Changes to a minibinder against riboflavin kinase

The target was riboflavin kinase from Candidatus Paceibacterota, possibly a single domain of it.

Target sequence: MTQTDSKNSNWISATVLSGDKTGRTINSPTINLNPKLMPPPEQEMPGVYGCLVKVDKNIYKGALYFGPRLVKNETENVLEIFILDFSENIYDQTVLFRVGLFIRSPKNFDSLEKMRDTIAADVARIEKEIRLP

Starting binder, 80 residues: MSAKERLKIALEELIEEAEFLLEEAEEEGRKQAEKLLKELLEYIKDKKKNVESSDLSEDQIRKIIREIRVIKAIIWHFYV

Modelled complex:
């Protein structure tokens, strides 16, 4: 039985993976997670989601991407979260995350203008519609 | 440190990140990513020039902060 639409259910424990930035140690708003942790219903719908991330005691809003790396023309799914208003190095730490609102399907862009407009809308929608508990 | 100085530092960091991604895309032969990253790099550099050459109102500072948030999310797109 699938839990649907509860704001307080389905916190998922995840270890923040390292390595994609090739030896860089920087404060980053982005975390890479094991894609198998994406819940079963959402595994059928790749794209951008709003989400919540709990790092230690603090809860943040985030933009979650689940799907193939289209920019690199890869077919394996990734699970990455861009954490809003966050800039810390948390590689190998355990966080909790919760998948929320579906925003859109994966896109490639043919201009910076289209990319800016789309991504600004994603962030604005997440800020407006994802609520901190 | 002043808000203007914080904006300049943030934009410098974003330039460095975009340059890293561009170099990676060039090494991997990803032509569309190269095109977009070159456009992004020029966009960020223009923002930095404007910050450096202007007295900024509080409204202008808030707009640049919002633009920086979007630039960070665009850079994230090149990691996914």
């Amino acid at each position: 039985m699938t839990q649907t639409d509860s704001k307080n259910s389905n916190w998922i424990s995840a270890t923040v993976l390292s390595g994609d930035k090739t030896g860089r140690t920087i404060n980053s708003p982005t975390i890479n997670l094991n894609p198998k942790l994406m819940p079963p219903p959402e595994q059928e719908m790749p794209g951008v989601y709003g989400c919540l991330v709990k790092v230690d005691k603090n809860i943040y809003k985030g933009a979650l991407y689940f799907g193939p790396r289209l920019v690199k023309n890869e077919t394996e799914n990734v699970l990455e979260i861009f954490i809003l208003d966050f800039s810390e190095n948390i590689y190998d730490q355990t966080v909790l995350f919760r998948v929320g609102l579906f925003i859109r399907s994966p896109k490639n862009f043919d201009s910076l203008e289209k990319m800016r407009d789309t991504i600004a809308a994603d962030v604005a929608r997440i800020e407006k519609e994802i609520r901190l508990p | 440190m002043s808000a203007k100085e914080r904006l300049k530092i943030a934009l410098e960091e974003l330039i460095e990140e975009a340059e890293f991604l561009l170099e990676e895309a060039e090494e991997e032969g990803r032509k569309q990513a190269e095109k977009l990253l070159k456009e992004l790099l020029e966009y960020i550099k223009d923002k930095k020039k404007n910050v450096e050459s202007s007295d900024l109102s509080e409204d202008q500072i808030r707009k640049i902060i919002r633009e920086i948030r979007v630039i960070k999310a665009i850079i994230w797109h090149f990691y996914v």

All structures and binding outcomes here were computed, and none was checked by experiment.

Consider first F20W, in the binder's first helix, which left predicted binding about where it started. The phenylalanine had rested against target R24, and the tryptophan did the same, while binder L36 lost touch with target F109. Either ring can lie along an arginine side chain, and the larger one found no new partner. The starting design remained the parent.

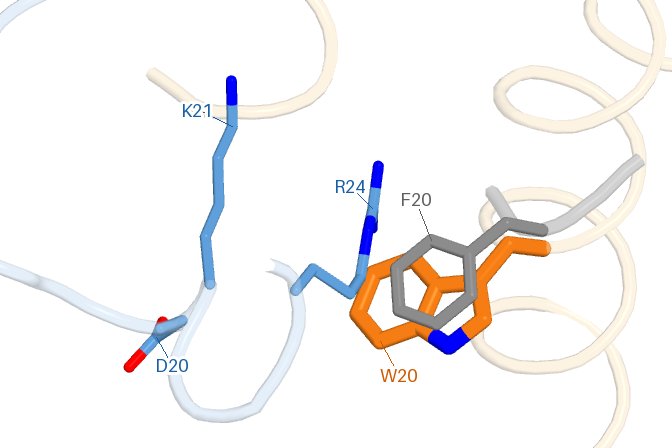
F20W beside target D20, K21 and R24, with the old side chain in gray, the new one in orange and target residues in blue. Throughout, dashed lines are the polar contacts of just the one model drawn; a bond that most other predictions lack is treated as absent in the text.

The E39I+W76Q+H77M variant, set against the parent, was a far weaker binder in the prediction. In the second helix, I39 still touched target L112 but could not make the glutamate's hydrogen bond to its backbone. In the third helix, W76 had spread across target T30, A63, L64, Y65 and F82; glutamine kept only T30 and F82, adding a hydrogen bond to S28. Binder H77 had met target V71, F109, M115 and I119, whereas methionine turned to V48 and Y65. Losing the broad tryptophan ring was a plausible cause, though none of these changes was tested alone. All were dropped.

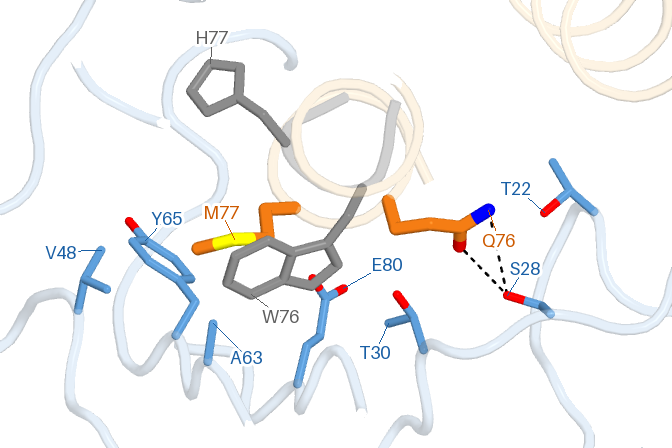
W76Q and H77M among target T22, S28, T30, V48, A63, Y65 and E80.

Were the binder to take on Q32R, in its second helix, the expected result would be little change in binding. The glutamine's hydrogen bond to the backbone of target F109 gave way to an arginine lying against target N108. That bond was apparently dispensable, or the new contact made up for it. The parent stayed as it was.

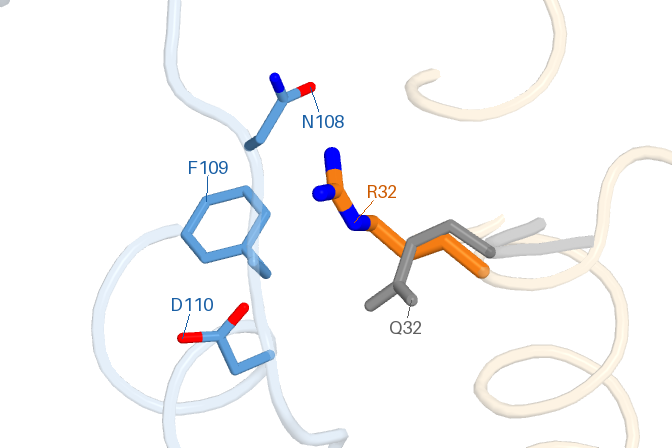
Q32R near target N108, F109 and D110.

Consider I74V, in the third helix, which tended to leave modelled binding alone. Valine reached the same helical stretch of the target as isoleucine, at M115, R116 and I119, although binder L36 slipped off target F109. A branched hydrophobic side chain one carbon smaller seemed sufficient here, but the change was not kept.

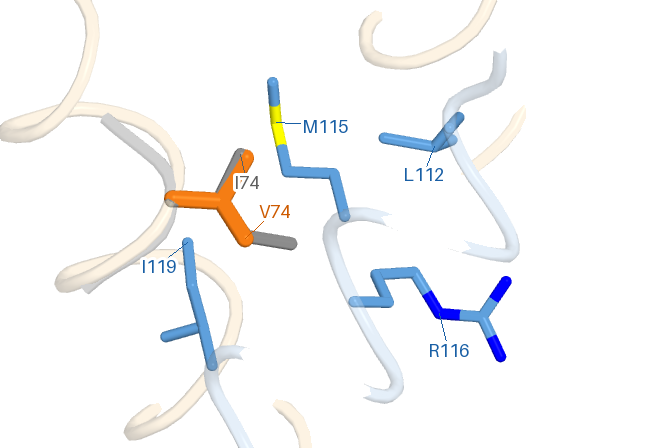
I74V facing target L112, M115, R116 and I119.

The R30K+A73P+I74Y variant was predicted to bind far more weakly than the parent. Binder R30, in a loop, had lain against the like-charged target K72, while in the third helix A73 had touched target F82 and I74 had met M115, R116 and I119. The variant could not be placed reliably on the target, so its new contacts were unknown. Proline tends to disrupt a helix, and tyrosine may have been too bulky for a site suited to isoleucine or valine, but both explanations were inferences. The variant was discarded.

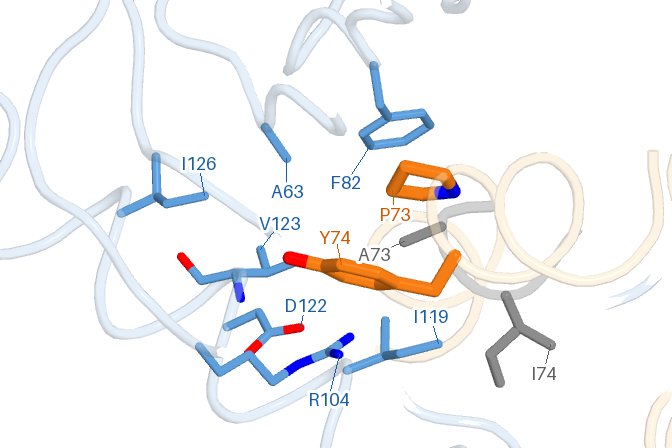
I74Y and A73P, with the variant laid onto the earlier design's pose, near target A63, F82, R104, I119, D122, V123 and I126.

With K35R in its second helix, the binder would be expected to bind much as before. Arginine preserved both the lysine's positive charge and its hydrogen bond to the backbone of target D110, while neighboring binder L36 lost its contact with target F109. The long, basic side chains looked interchangeable, and the parent kept its lysine.

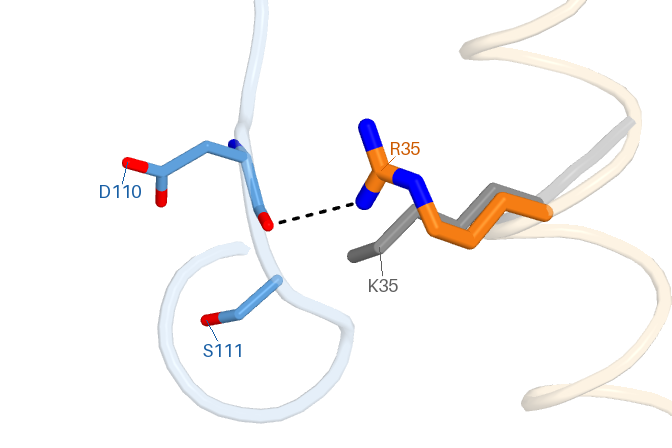
K35R next to target D110 and S111.

Consider F78V, near the end of the third helix, which made little difference to predicted binding. Phenylalanine had leaned on target V71 and M115, whereas valine sat against Y65 and E80. Other contacts shifted too: binder V70 gained target R116 and I119, W76 traded target T30 for P29, and K35 and L36 let go of target D110 and F109, respectively. These gains and losses may have balanced, suggesting that the ring was not essential. The change was not carried forward.

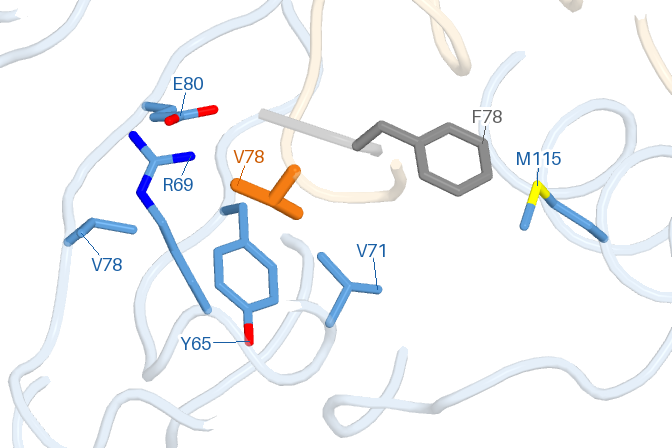
F78V among target Y65, R69, V71, V78, E80 and M115.

The A33R+L36V+I74A variant was a weaker predicted binder than the parent. In the second helix, arginine made firmer contact with target V71, which alanine had only grazed, and V36 exchanged the leucine's contact with target F109 for D110 and M115 while keeping S111. In the third helix, A74 retained target M115 but no longer reached R116 or I119. The salt bridge from binder E24 to target K72 also disappeared. Trimming both hydrophobic side chains may have left the interface underfilled, though the cost could not be assigned to any one change. None was retained.

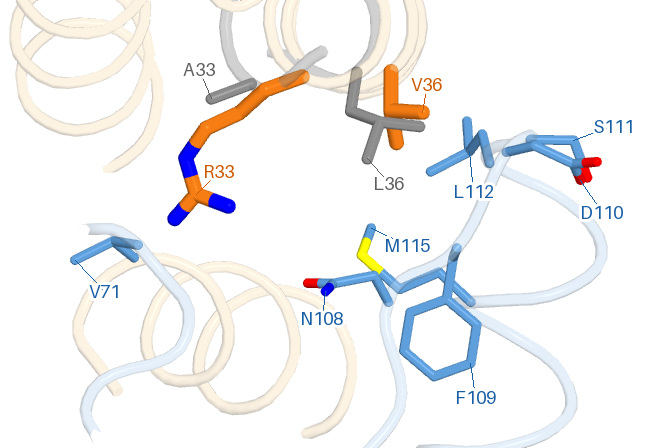
L36V and A33R near target V71, N108, F109, D110, S111, L112 and M115.

Were the binder to carry K35F, its computed binding would stay about the same. Phenylalanine could not form the lysine's hydrogen bond to the backbone of target D110 and merely brushed that residue. Since both charge and bond were removed without evident cost, this position probably contributed little. The parent was unchanged.

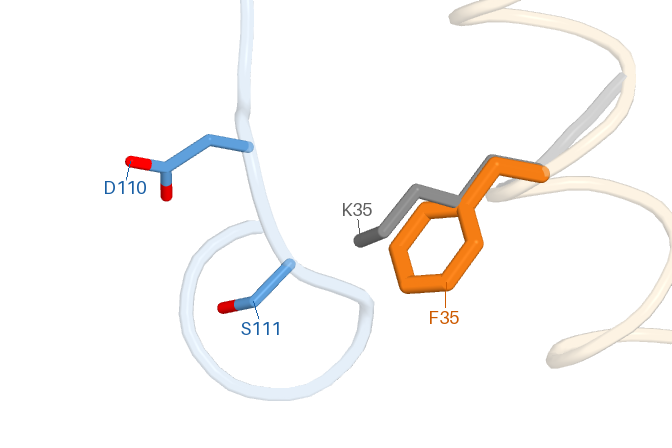
K35F beside target D110 and S111.

Consider K35I+L36V+Y43R, all in the second helix, which worsened predicted binding. Isoleucine lost the bond to target D110 and found no lasting partner. Valine again gave up target F109, this time touching S111, L112 and M115. The tyrosine had lain against target L112 and R116; arginine kept L112 and formed a salt bridge with E113, but brought its positive charge close to R116. The hydrogen bond from binder E39 to target L112 was also lost. Given the tolerance seen at position 35, the shorter V36 or repulsion at R43 seemed likelier causes. The set was dropped.

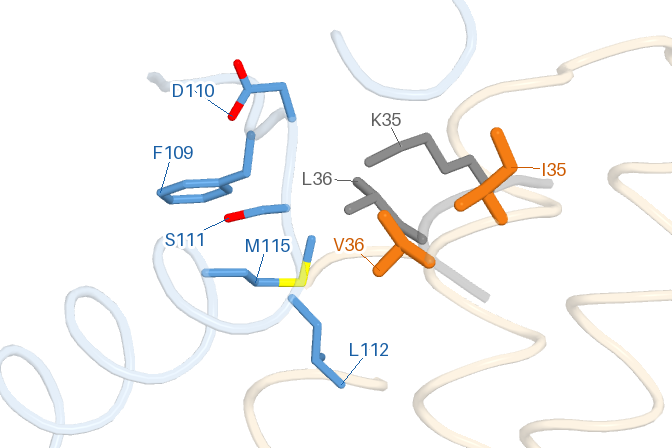
L36V and K35I along target F109, D110, S111, L112 and M115.

The A73V variant, compared with the parent, was predicted to be a stronger binder. Alanine, in the third helix, had touched only target F82, and valine reached I119 as well. One turn along, binder W76 gained contact with target E80 and I81, including a hydrogen bond to E80. The added methyl groups probably filled a hydrophobic gap and may have helped seat the tryptophan. Because the change was made alone, the gain could be credited to it, and this variant became the parent.

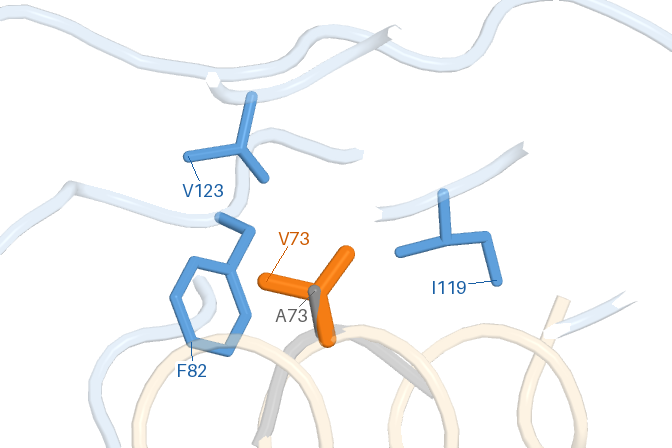
A73V with target F82, I119 and V123.

Were this parent to take on F20W+Y43F+V80L, the result would be an improvement in modelled binding. In the parent, F20 had touched target T22 and R24, and tryptophan kept only R24. F43 stayed against target L112 and R116 but lacked the hydroxyl that had bonded to R116 in the parent. At the binder's C-terminus, leucine kept the valine's contacts with target Y65 and E80 and also reached L70, where the two backbones formed a hydrogen bond. That extra reach was a plausible source of the gain, and F20W had been neutral earlier, but neither V80L nor Y43F was isolated. All three changes went into the new parent.

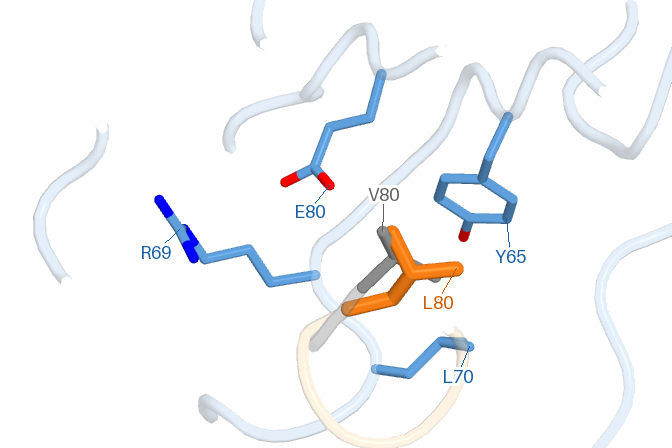
V80L near target Y65, R69, L70 and E80.

Consider W20F+Q32R+I74V, which left expected binding essentially level with the new parent. The restored phenylalanine still lay on target R24, and V74 still met M115, R116 and I119. Arginine gave up the hydrogen bond to target F109 and only skimmed N108, F109 and D110. Nearby, binder H77 left target F109 for I119 and a hydrogen bond to R104, while binder V70 lost I119. The result agreed with the earlier single changes at these positions, and the parent was retained.

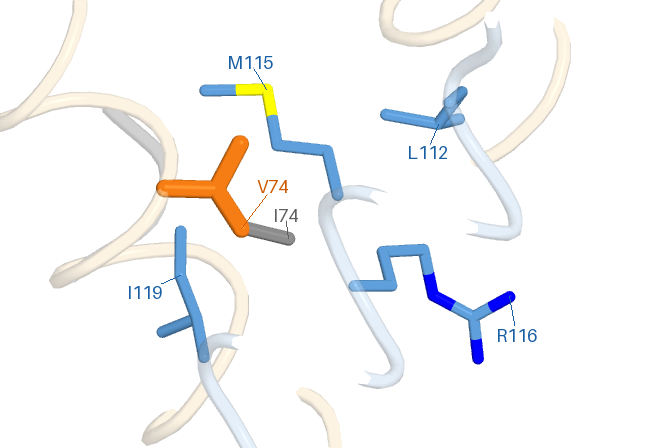
I74V alongside target L112, M115, R116 and I119.

The K35H+Y79E+L80I variant was, by prediction, about equivalent to the parent. Histidine lost the bond to target D110 and had no regular partner. At the end of the third helix, Y79 had lain against and hydrogen-bonded to target R24; glutamate instead formed a salt bridge with target K21 and a backbone hydrogen bond to target R69. Isoleucine kept target Y65 and E80 but lost L70 altogether. Either the new interactions, which included binder V73 reaching target V123, compensated, or the L70 contact mattered less than it had appeared to. These changes were not adopted.

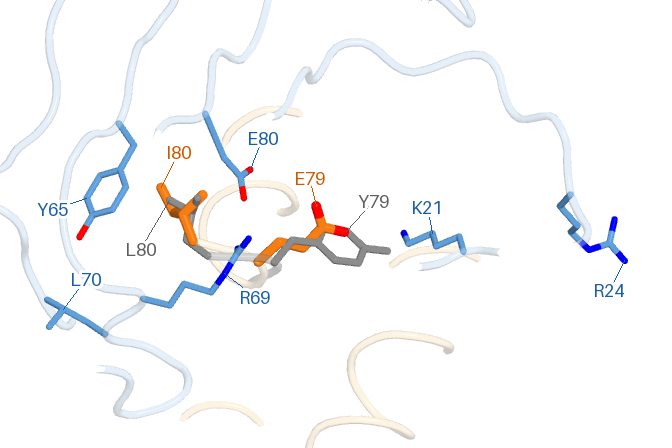
L80I and Y79E among target K21, R24, Y65, R69, L70 and E80.

If the current parent took on I74V alone, predicted binding would again hardly move. Valine preserved the isoleucine's contacts with target M115, R116 and I119. Binder H77 and V70 rearranged just as they had with W20F+Q32R+I74V, which tied those shifts to the smaller side chain at 74. Valine had now been tolerated in both backgrounds without benefit, and isoleucine stayed.

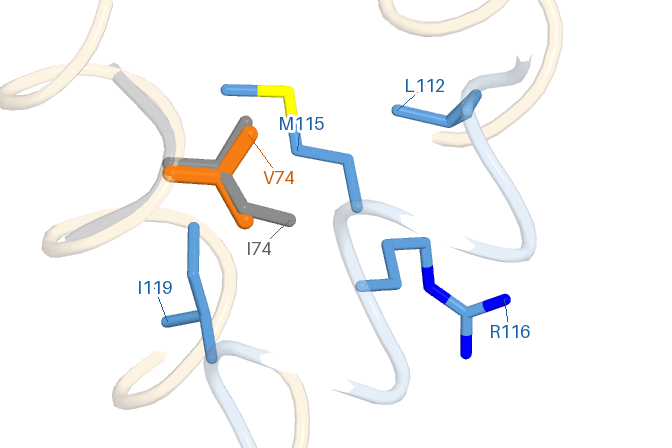
I74V against target L112, M115, R116 and I119.

Consider R66Q, in the third helix, which had no clear effect on computed binding. The arginine had made no persistent contact with the target, and glutamine came only fleetingly against target V123. Charge at this edge of the interface seemed unimportant, and the change was not kept.

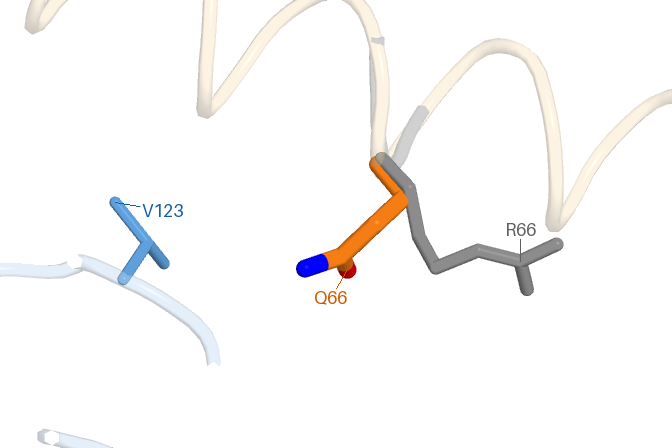
R66Q near target V123.

The E12Q variant matched the parent closely in predicted binding. Neither glutamate nor glutamine at this first-helix position engaged the target consistently, so removing the charge had no evident interaction to alter. The parent stood.

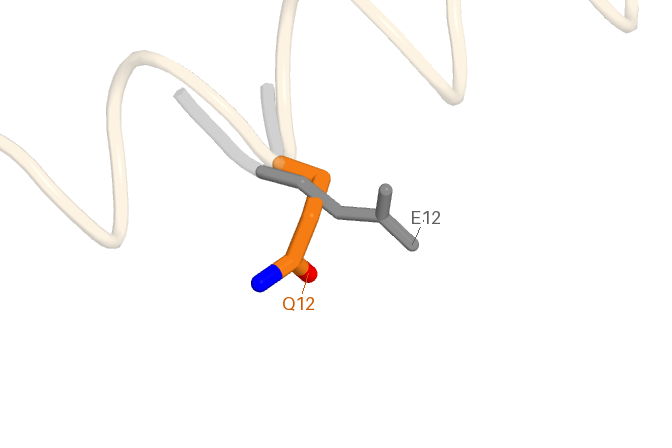
E12Q, with no target residue close enough to be drawn.

The best design overall was the starting binder with F20W+Y43F+A73V+V80L. It was predicted to bind far better than the start, and its interface was modelled with confidence.

Final sequence: MSAKERLKIALEELIEEAEWLLEEAEEEGRKQAEKLLKELLEFIKDKKKNVESSDLSEDQIRKIIREIRVIKVIIWHFYL

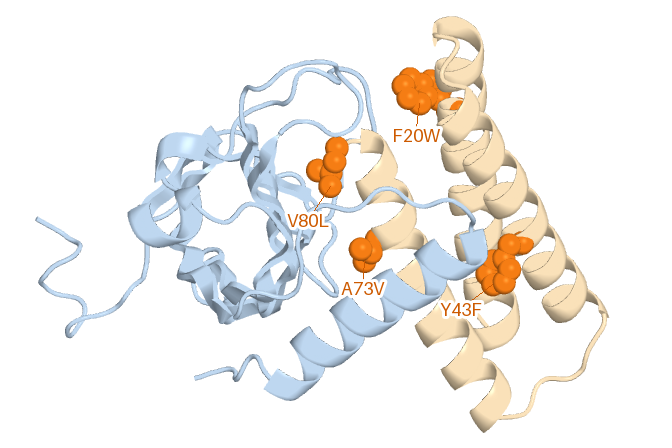
The whole final complex, with the target in pale blue, the binder in pale orange and the side chains that differ from the start as orange spheres.

For this target, the predictions favored an interface carried mainly by hydrophobic side chains on the binder's third helix. Valine at 73, between target F82 and I119, was the one isolated improvement. Position 74 accepted isoleucine or valine against target M115, R116 and I119. Binder W76 covered the target's strand surface around T30, A63, Y65, E80 and F82, and was best preserved together with H77. The salt bridges from binder R69 to target D85 and E127 were present at both start and finish, but were never tested.

On the second helix, the favored design had leucine at 36 against target F109 and S111, E39 and L40 at target L112, and an aromatic ring at 43 beside target L112 and R116. Phenylalanine at 43 and leucine at 80 were favored as part of a set. Binder positions 12, 20, 32, 35, 66, 78 and 79 accepted substitutions with little predicted effect.

The predictions disfavored variants that replaced W76 and H77 along with E39, combined proline at 73 with tyrosine at 74, shrank 74 to alanine, shortened L36 to valine, or placed arginine at 43 next to target R116. Each of these warnings came from several changes made at once, so they marked combinations to avoid without establishing which residue was responsible.